# Mutating a minibinder against a polyketide cyclase

The target was a polyketide cyclase from an Acidobacteriota bacterium, possibly a single domain of the protein.

Target sequence: MGKDGVERVSITIDAPIDVVWSVFTDVERWPTWASSFTSVELIDGPMRFGAKARIRQPRLPTLVWEVTKWSPGHSWTWTATSPGARTEASHVLTRSGEGTLAEQSITSSGPLGRVAAFLWRSVTRRYLAIEAAGLKQQSERVAATSRVAAAVKAS

Starting minibinder: NHNGEDLEALLDRLQSLLQQFAALYQQNDDDEEDERFLIFLEDLILRLSRRFEEEEDDEDEDDEIREAIEMIMEVIERLMRRIKRRQ

Structure prediction before any mutation:
């Protein structure tokens, strides 16, 4: 079993960081570009420190995630807790030239958290890959639409 | 003693322990959170049982499953002791 369970993904996205941030923090739209989500429902107001989201994913337990770190334009962490288990999902964006580096990590701690990480390791890795690819595709689509609109206006 | 006990027997013990815990736990006042936690524990045990059935004869997987069962049992036993002390 080992200590805390950690799964990570990173991806470079050919879109400005403000575009990627807007796409990534519009969490209720995640199912439209990431098939790993059945639904994401904000249940305590908009994304901000302390916001809560109920997330339904195939083959995973439905969990309520609370935003426990919030750095607008840059990063957030949300946390799901229960007796004996704590899972944190970190979402970090960094400028990379004219594009963006997006990094996600999921850290599971506590005895039941480590058991859950073991049981769902393969699914978690696959879903992170789907999310990263989906975020990239959607953000680049939005950015391309903005470039076309700007080009039309300038003509 | 865990070194000599086969996994099927250990899973049966875990299921029995969960039943004892559920009976004690339902005497608490926090019914909604208690129900979610019990559902979570039941899901963990179900998935461990399925993993054991699918990965039968894999000694490395069996060791990980055994460790997971023991961790769940320890958590349940600790929580049961806390509930009993409050009664």
């Amino acid at each position: 079993m080992g200590k805390d369970g950690v799964e990570r993904v990173s991806i470079t996205i050919d879109a400005p960081i403000d575009v990627v941030w807007s796409v990534f923090t519009d969490v209720e739209r995640w199912p439209t570009w990431a098939s790993s989500f059945t639904s994401v429902e904000l249940i305590d107001g908009p994304m901000r420190f302390g916001a809560k989201a109920r997330i339904r994913q195939p083959r995973l337990p439905t969990l309520v995630w609370e935003v426990t770190k919030w750095s607008p334009g840059h990063s957030w962490t949300w946390t799901a807790t229960s007796p004996g288990a704590r899972t944190e999902a970190s979402h970090v964006l960094t400028r990379s030239g004219e594009g963006t580096l997006a990094e996600q990590s999921i850290t599971s701690s506590g005895p039941l958290g480590r058991v859950a990480a073991f049981l769902w390791r393969s699914v978690t890795r696959r879903y992170l890959a789907i999310e990263a690819a989906g975020l990239k595709q959607q953000s680049e689509r939005v950015a391309a639409t903005s470039r076309v609109a700007a080009a039309v206006k300038a003509s | 003693n865990h070194n000599g006990e086969d996994l099927e027997a250990l899973l049966d013990r875990l299921q029995s322990l969960l039943q004892q815990f559920a009976a004690l736990y339902q005497q608490n006042d926090d019914d909604e959170e208690d129900e979610r936690f019990l559902i979570f524990l039941e899901d963990l045990i179900l998935r461990l049982s399925r993993r054991f059935e699918e990965e039968e004869d894999d000694e490395d997987e069996d060791d990980e499953i055994r460790e997971a069962i023991e961790m769940i049992m320890e958590v349940i036993e600790r929580l049961m002791r806390r509930i009993k002390r409050r009664q």

All structures and effects on binding described here were computed from predicted complexes, and none was measured.

## The binder's helices along target P111 to R121

Giving the binder M71I was predicted to improve binding. In the binder's helix 3, M71 had touched target M1, P111, R114 and V115, and isoleucine kept all but R114. Elsewhere, binder R47 lost its hydrogen bond to the backbone of target R59. The contacts alone did not explain the gain, though a stiffer, branched side chain may have sat better against P111 and V115. This variant became the parent sequence.

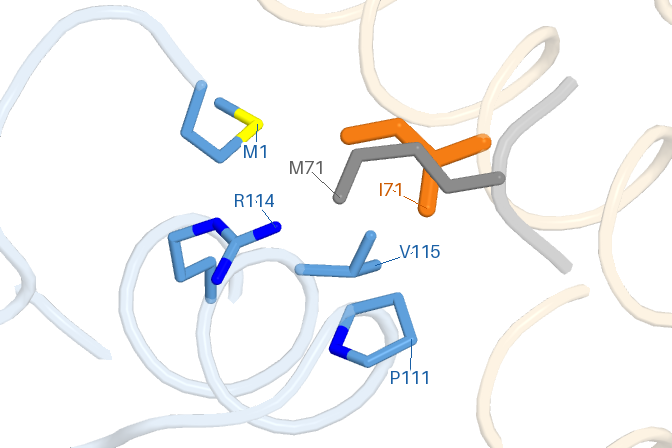
Binder M71I beside target M1, P111, R114 and V115, with the old side chain gray, the new one orange and the target's residues blue. Dashes in these pictures mark polar contacts in a single prediction; some don't hold up in repeat predictions, and the text doesn't count them.

The variant pairing F37L with E64R was predicted to bind far less strongly than the parent sequence. Binder F37, in helix 2, had rested on target P83 and L112. Binder E64, in helix 3, had touched target M1 and F118 and formed a salt bridge with R121. The variant could not be placed reliably on the target. Either the lost ring or the reversed charge could have been responsible, and neither was kept.

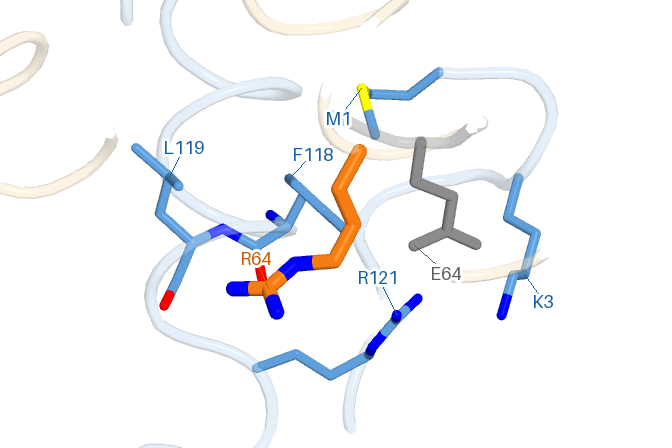
Binder E64R, laid onto the earlier design's pose, with target M1, K3, F118, L119 and R121.

Under V75W, predicted affinity fell sharply. Binder V75 had nestled against target P111 and L112 from helix 3, whereas the tryptophan variant had no well-defined binding position. The large indole ring probably demanded more room than that spot offered, so valine stayed.

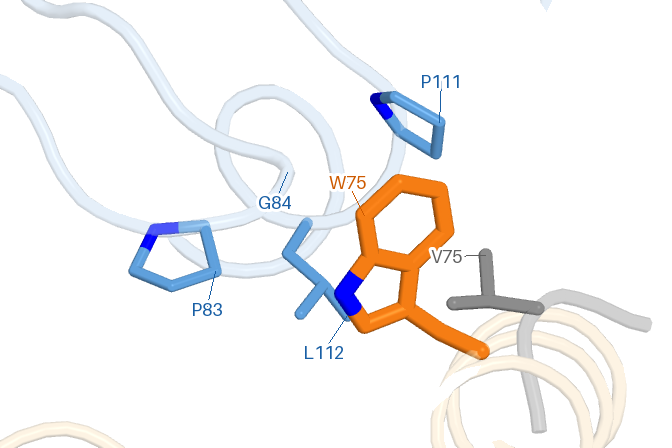
Binder V75W with target P83, G84, P111 and L112.

Introducing E61Y and E64F together brought a large loss of predicted binding. Both of these helix 3 glutamates had touched target F118, and E64 also reached M1 and paired with R121. Aromatic rings can favor a neighboring phenylalanine, but no dependable complex emerged. Giving up the salt bridge or adding bulk may have been the cause, and the two mutations were discarded with their effects unseparated.

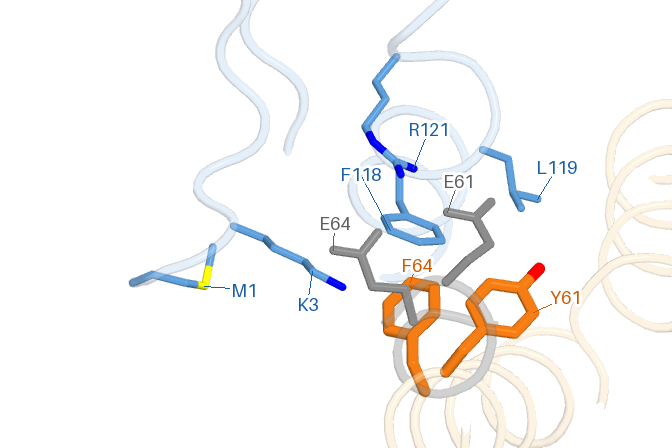
Binder E64F and E61Y with target M1, K3, F118, L119 and R121.

## Around target V115 and L119

The L48F variant was computed to bind much more weakly than the parent sequence. Binder L48, in helix 2, had made a leucine-to-leucine contact with target L119. With phenylalanine, the binder's placement became uncertain. Both side chains are hydrophobic, so the likely difficulty was the shape of the broad, rigid ring. Leucine was retained.

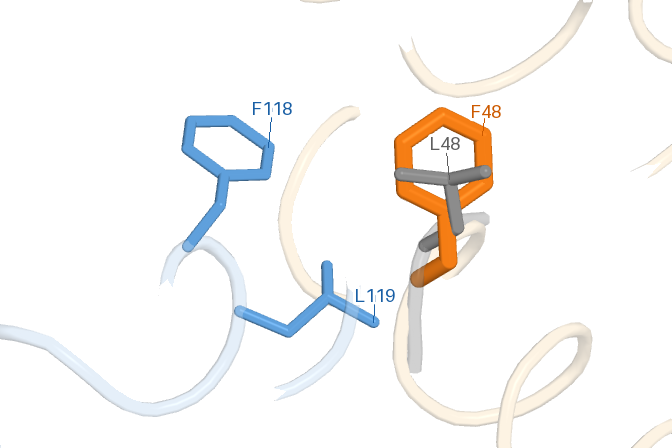
Binder L48F, laid onto the earlier design's pose, with target F118 and L119.

With L44V and E61F, expected affinity dropped steeply. Binder L44 had reached from helix 2 into a hydrophobic patch of target L112, A116, L119 and W120, while binder E61 lay against target F118. The variant yielded no trustworthy arrangement. Valine is shorter than leucine and less comfortable in a helix, so it may have underfilled the patch, but the new ring at 61 could also have contributed. Neither mutation went forward.

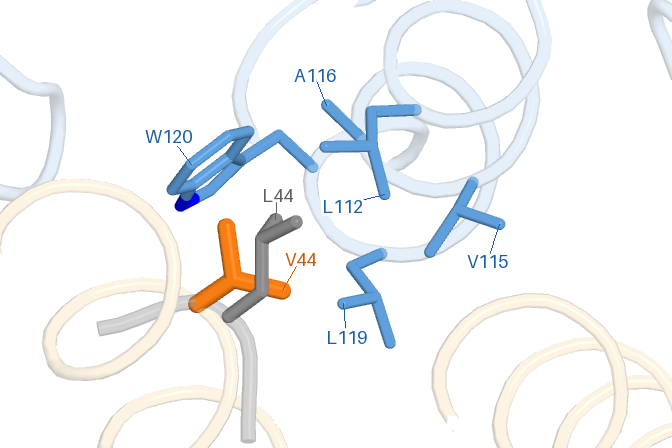
Binder L44V with target L112, V115, A116, L119 and W120.

Putting A68I into the binder led to a large predicted loss of binding. Binder A68 had presented just a methyl group from helix 3 to target V115, and the isoleucine variant could not be positioned with any certainty. An alanine at an interface can look like space waiting to be filled, but this one probably marked a close approach between the two backbones. It stayed in place.

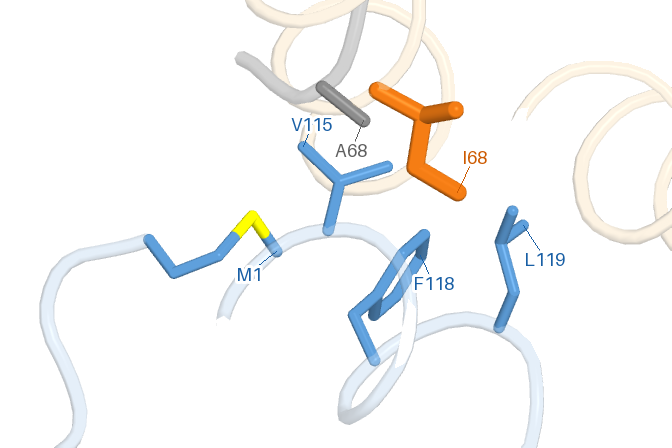
Binder A68I, laid onto the earlier design's pose, with target M1, V115, F118 and L119.

Modelled binding of the L44K variant was far weaker than that of the parent sequence. Binder L44 had been surrounded by target L112, A116, L119 and W120, and no reliable complex formed with lysine in its place. Burying a charge is costly when no acidic partner is at hand, which probably made lysine a poor match for this patch. The mutation was dropped.

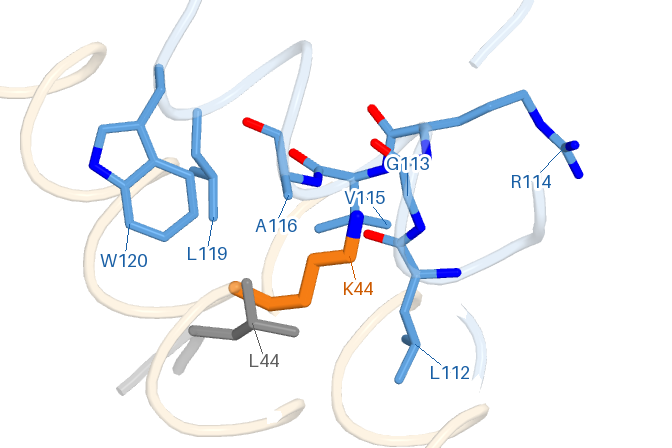
Binder L44K, laid onto the earlier design's pose, with target L112, G113, R114, V115, A116, L119 and W120.

Under L44V combined with L48F, predicted affinity went down heavily. These binder leucines, a turn apart in helix 2, had both touched target L119, with L44 also meeting L112, A116 and W120. Shrinking one while enlarging the other left the binding position unresolved. L48F had been damaging alone, so the result said little about valine beyond its failure to compensate. Both leucines remained.

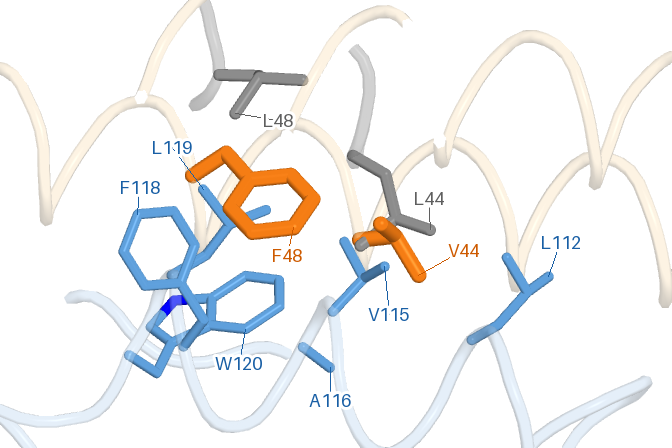
Binder L44V and L48F, laid onto the earlier design's pose, with target L112, V115, A116, F118, L119 and W120.

## Helix 2, from target W120 to the P83 loop

When the binder took on R47K, the predicted result was an improvement in binding. In the parent sequence, binder R47 had touched only target W120. Lysine kept that contact and added target L119, although its charge lay near the equally positive target R59. Its hydrocarbon stem may have fitted the nonpolar surface well enough to outweigh that repulsion. The variant, carrying M71I and R47K, became the parent sequence.

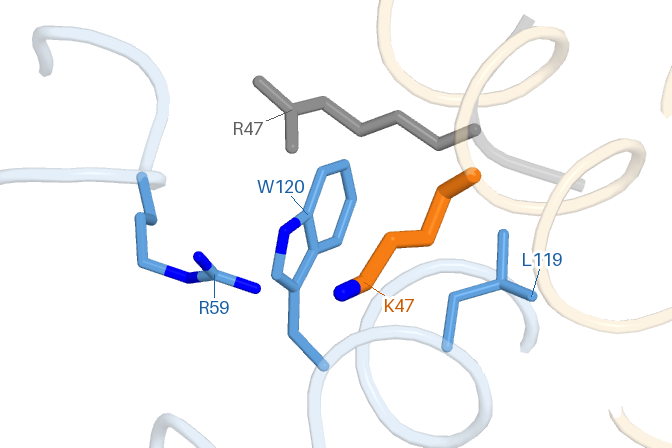
Binder R47K with target R59, L119 and W120.

Assessed on this new background, the L48F variant was predicted to bind far less strongly than the parent sequence. Binder L48 had still rested against target L119, and the ring again left the complex poorly defined. Having lysine next door evidently did not make phenylalanine any easier to accommodate, and leucine was kept.

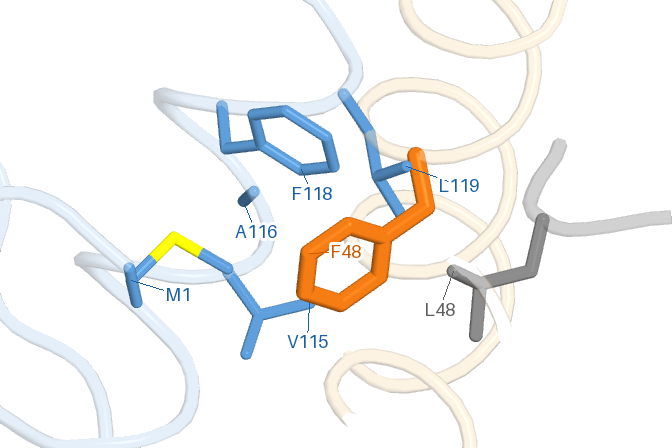
Binder L48F, laid onto the earlier design's pose, with target M1, V115, A116, F118 and L119.

With F37Y and D43I together, predicted affinity rose greatly. Binder Y37 preserved the phenylalanine's contacts with target P83 and L112, and it also touched G84 and hydrogen-bonded to that residue's backbone. A loop can expose backbone groups that a tyrosine hydroxyl is well suited to meet. Binder I43 lay against target W120 as the aspartate had, but offered the indole ring a hydrophobic neighbor in place of a charge.

Nearby contacts changed too. Binder R36 came to touch target P83 and was no longer close to the like charge of target R54, while binder F40 exchanged target P61 and A116 for S82 and P83. Both mutations made chemical sense, but neither was tested alone, so the credit belonged to the pair. Both joined the parent sequence.

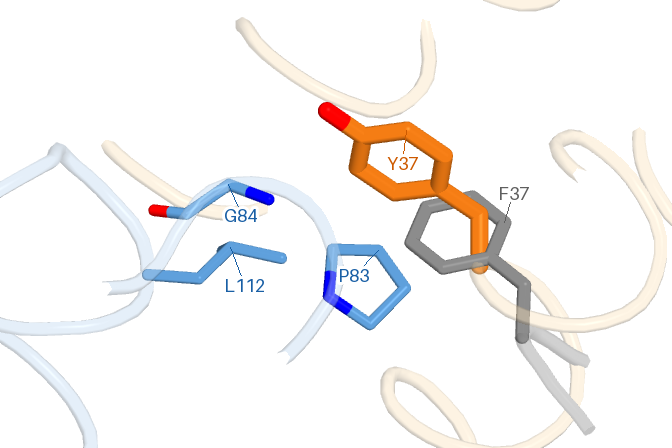
Binder F37Y, with the old binder laid onto the new pose, beside target P83, G84 and L112.

## The surface around target F118

Adding A68H to the binder produced a large loss of predicted binding. In this parent sequence, binder A68 touched target F118 as well as V115. The histidine variant, like the isoleucine one, had no dependable placement. Since these replacements differ so much in polarity, their extra bulk was the likeliest shared problem. Alanine was retained.

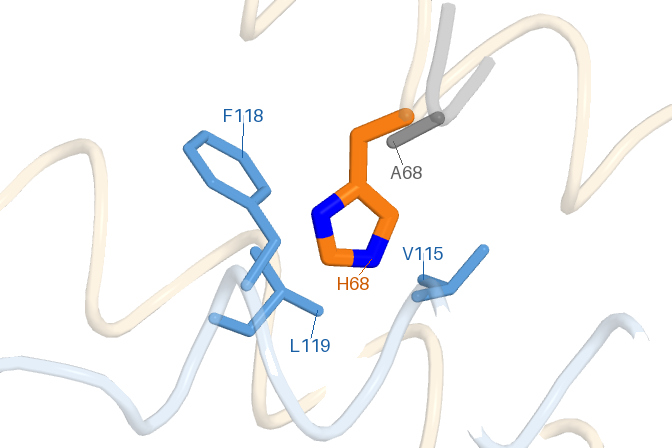
Binder A68H, laid onto the earlier design's pose, with target V115, F118 and L119.

The E61D variant was expected to bind about as strongly as the parent sequence. Binder E61 had touched target F118, while the shorter aspartate kept the negative charge but made no consistent contact with the target. That contact therefore seemed to contribute little, although this did not show that the position could accept a large ring. The parent sequence was left unchanged.

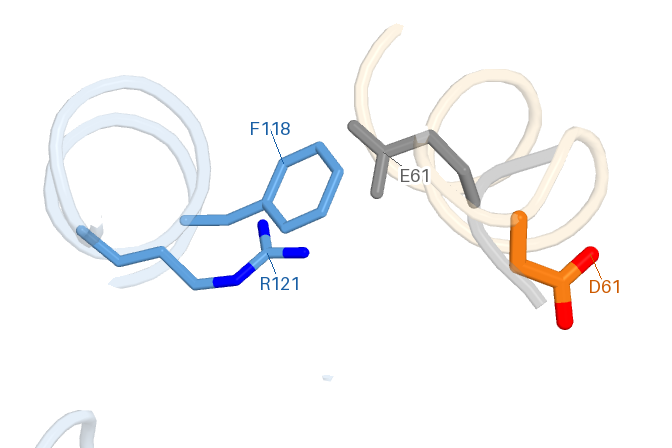
Binder E61D with target F118 and R121.

Under E64R alone, computed affinity declined sharply. Binder E64 had lain against target F118 and formed a salt bridge with R121, and the arginine variant could not be placed with confidence. Reversing the charge presumably turned attraction into repulsion. E64R could thus have accounted for the earlier loss alongside F37L, leaving the effect of that leucine unknown. Glutamate stayed.

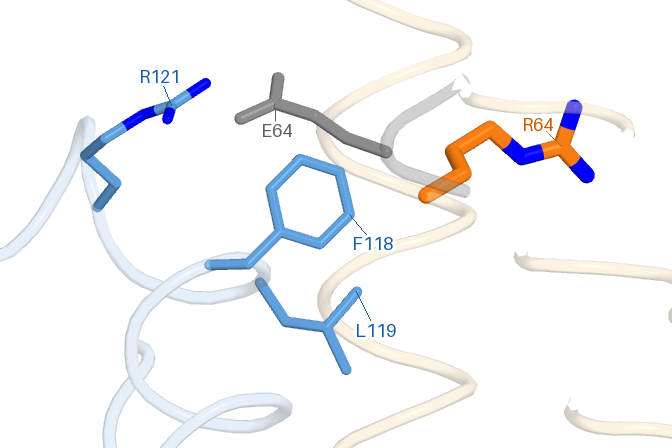
Binder E64R, laid onto the earlier design's pose, with target F118, L119 and R121.

Giving the binder both E64R and A68H resulted in a large predicted loss of binding. Binder E64 had paired with target R121, binder A68 had sat against target V115, and both had touched F118. No reliable complex emerged, in keeping with the harm each mutation had done separately. Neither was carried forward.

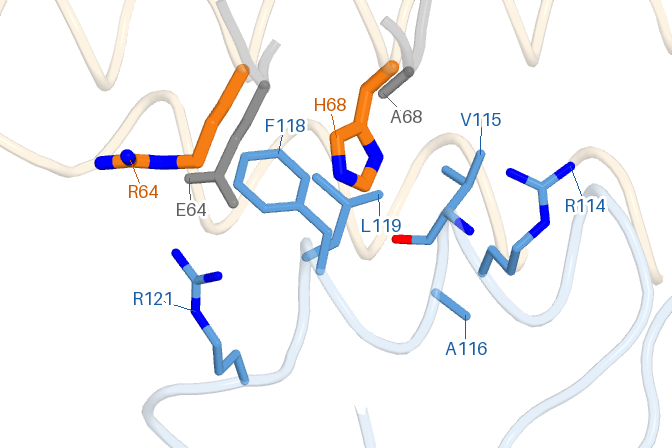
Binder E64R and A68H, laid onto the earlier design's pose, with target R114, V115, A116, F118, L119 and R121.

On the background containing Y37 and I43, the L48F variant was predicted to bind much less strongly than the parent sequence. This time the binder settled in a shifted position, with F48 touching target F118 where L48 had touched L119. Binder R51 lost its contact with target F118 and its hydrogen bonds to the backbones of F118 and L119. The ring apparently could be accommodated only by moving the binder at the expense of those interactions, so leucine remained.

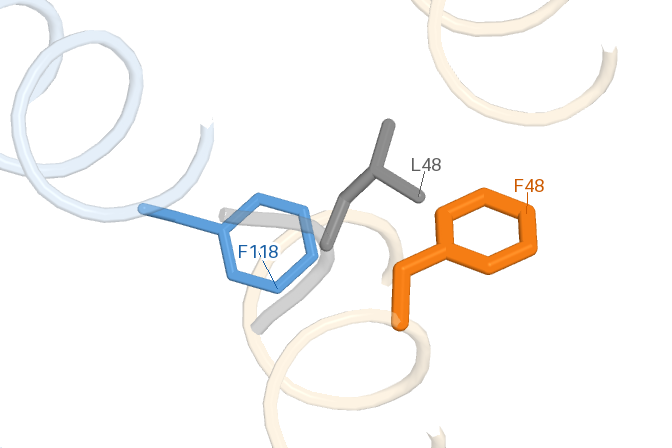
Binder L48F, with the old binder laid onto the new pose, beside target F118.

## What the target favors in a binder

The best design carried F37Y, D43I, R47K and M71I. Its interface was modelled with confidence, and it was predicted to bind far better than the starting design.

Final sequence: NHNGEDLEALLDRLQSLLQQFAALYQQNDDDEEDERYLIFLEILILKLSRRFEEEEDDEDEDDEIREAIEIIMEVIERLMRRIKRRQ

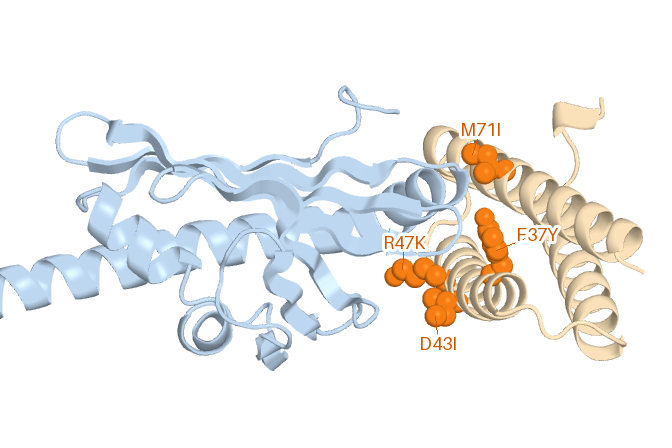
The whole final complex, with the target pale blue, the binder pale orange and the side chains that differ from the start shown as orange spheres.

The predictions favored a closely fitted, largely hydrophobic face against the target's helical stretch from P111 to R121. On the binder's helix 2, that meant leucines at 44 and 48, and lysine over arginine at 47 beside target L119 and W120. Tyrosine at 37, reaching the backbone of target G84, and isoleucine at 43, against target W120, were favored as a pair. Binder F40 lay against the target's P83 region and binder R51 bonded to the backbones of target F118 and L119, though neither position was varied.

On the binder's helix 3, the predictions favored compact nonpolar side chains facing target P111, L112 and V115: alanine at 68, isoleucine at 71 and valine at 75. Binder position 64 did best with glutamate opposite target R121, while position 61 accepted either acidic residue.

The changes to avoid, by these predictions, were added bulk at binder positions 48, 68 and 75, and positive charge at 44 or 64. Valine at 44, leucine at 37 and aromatic rings at 61 or 64 appeared only in unfavorable pairs, so their individual effects remained uncertain.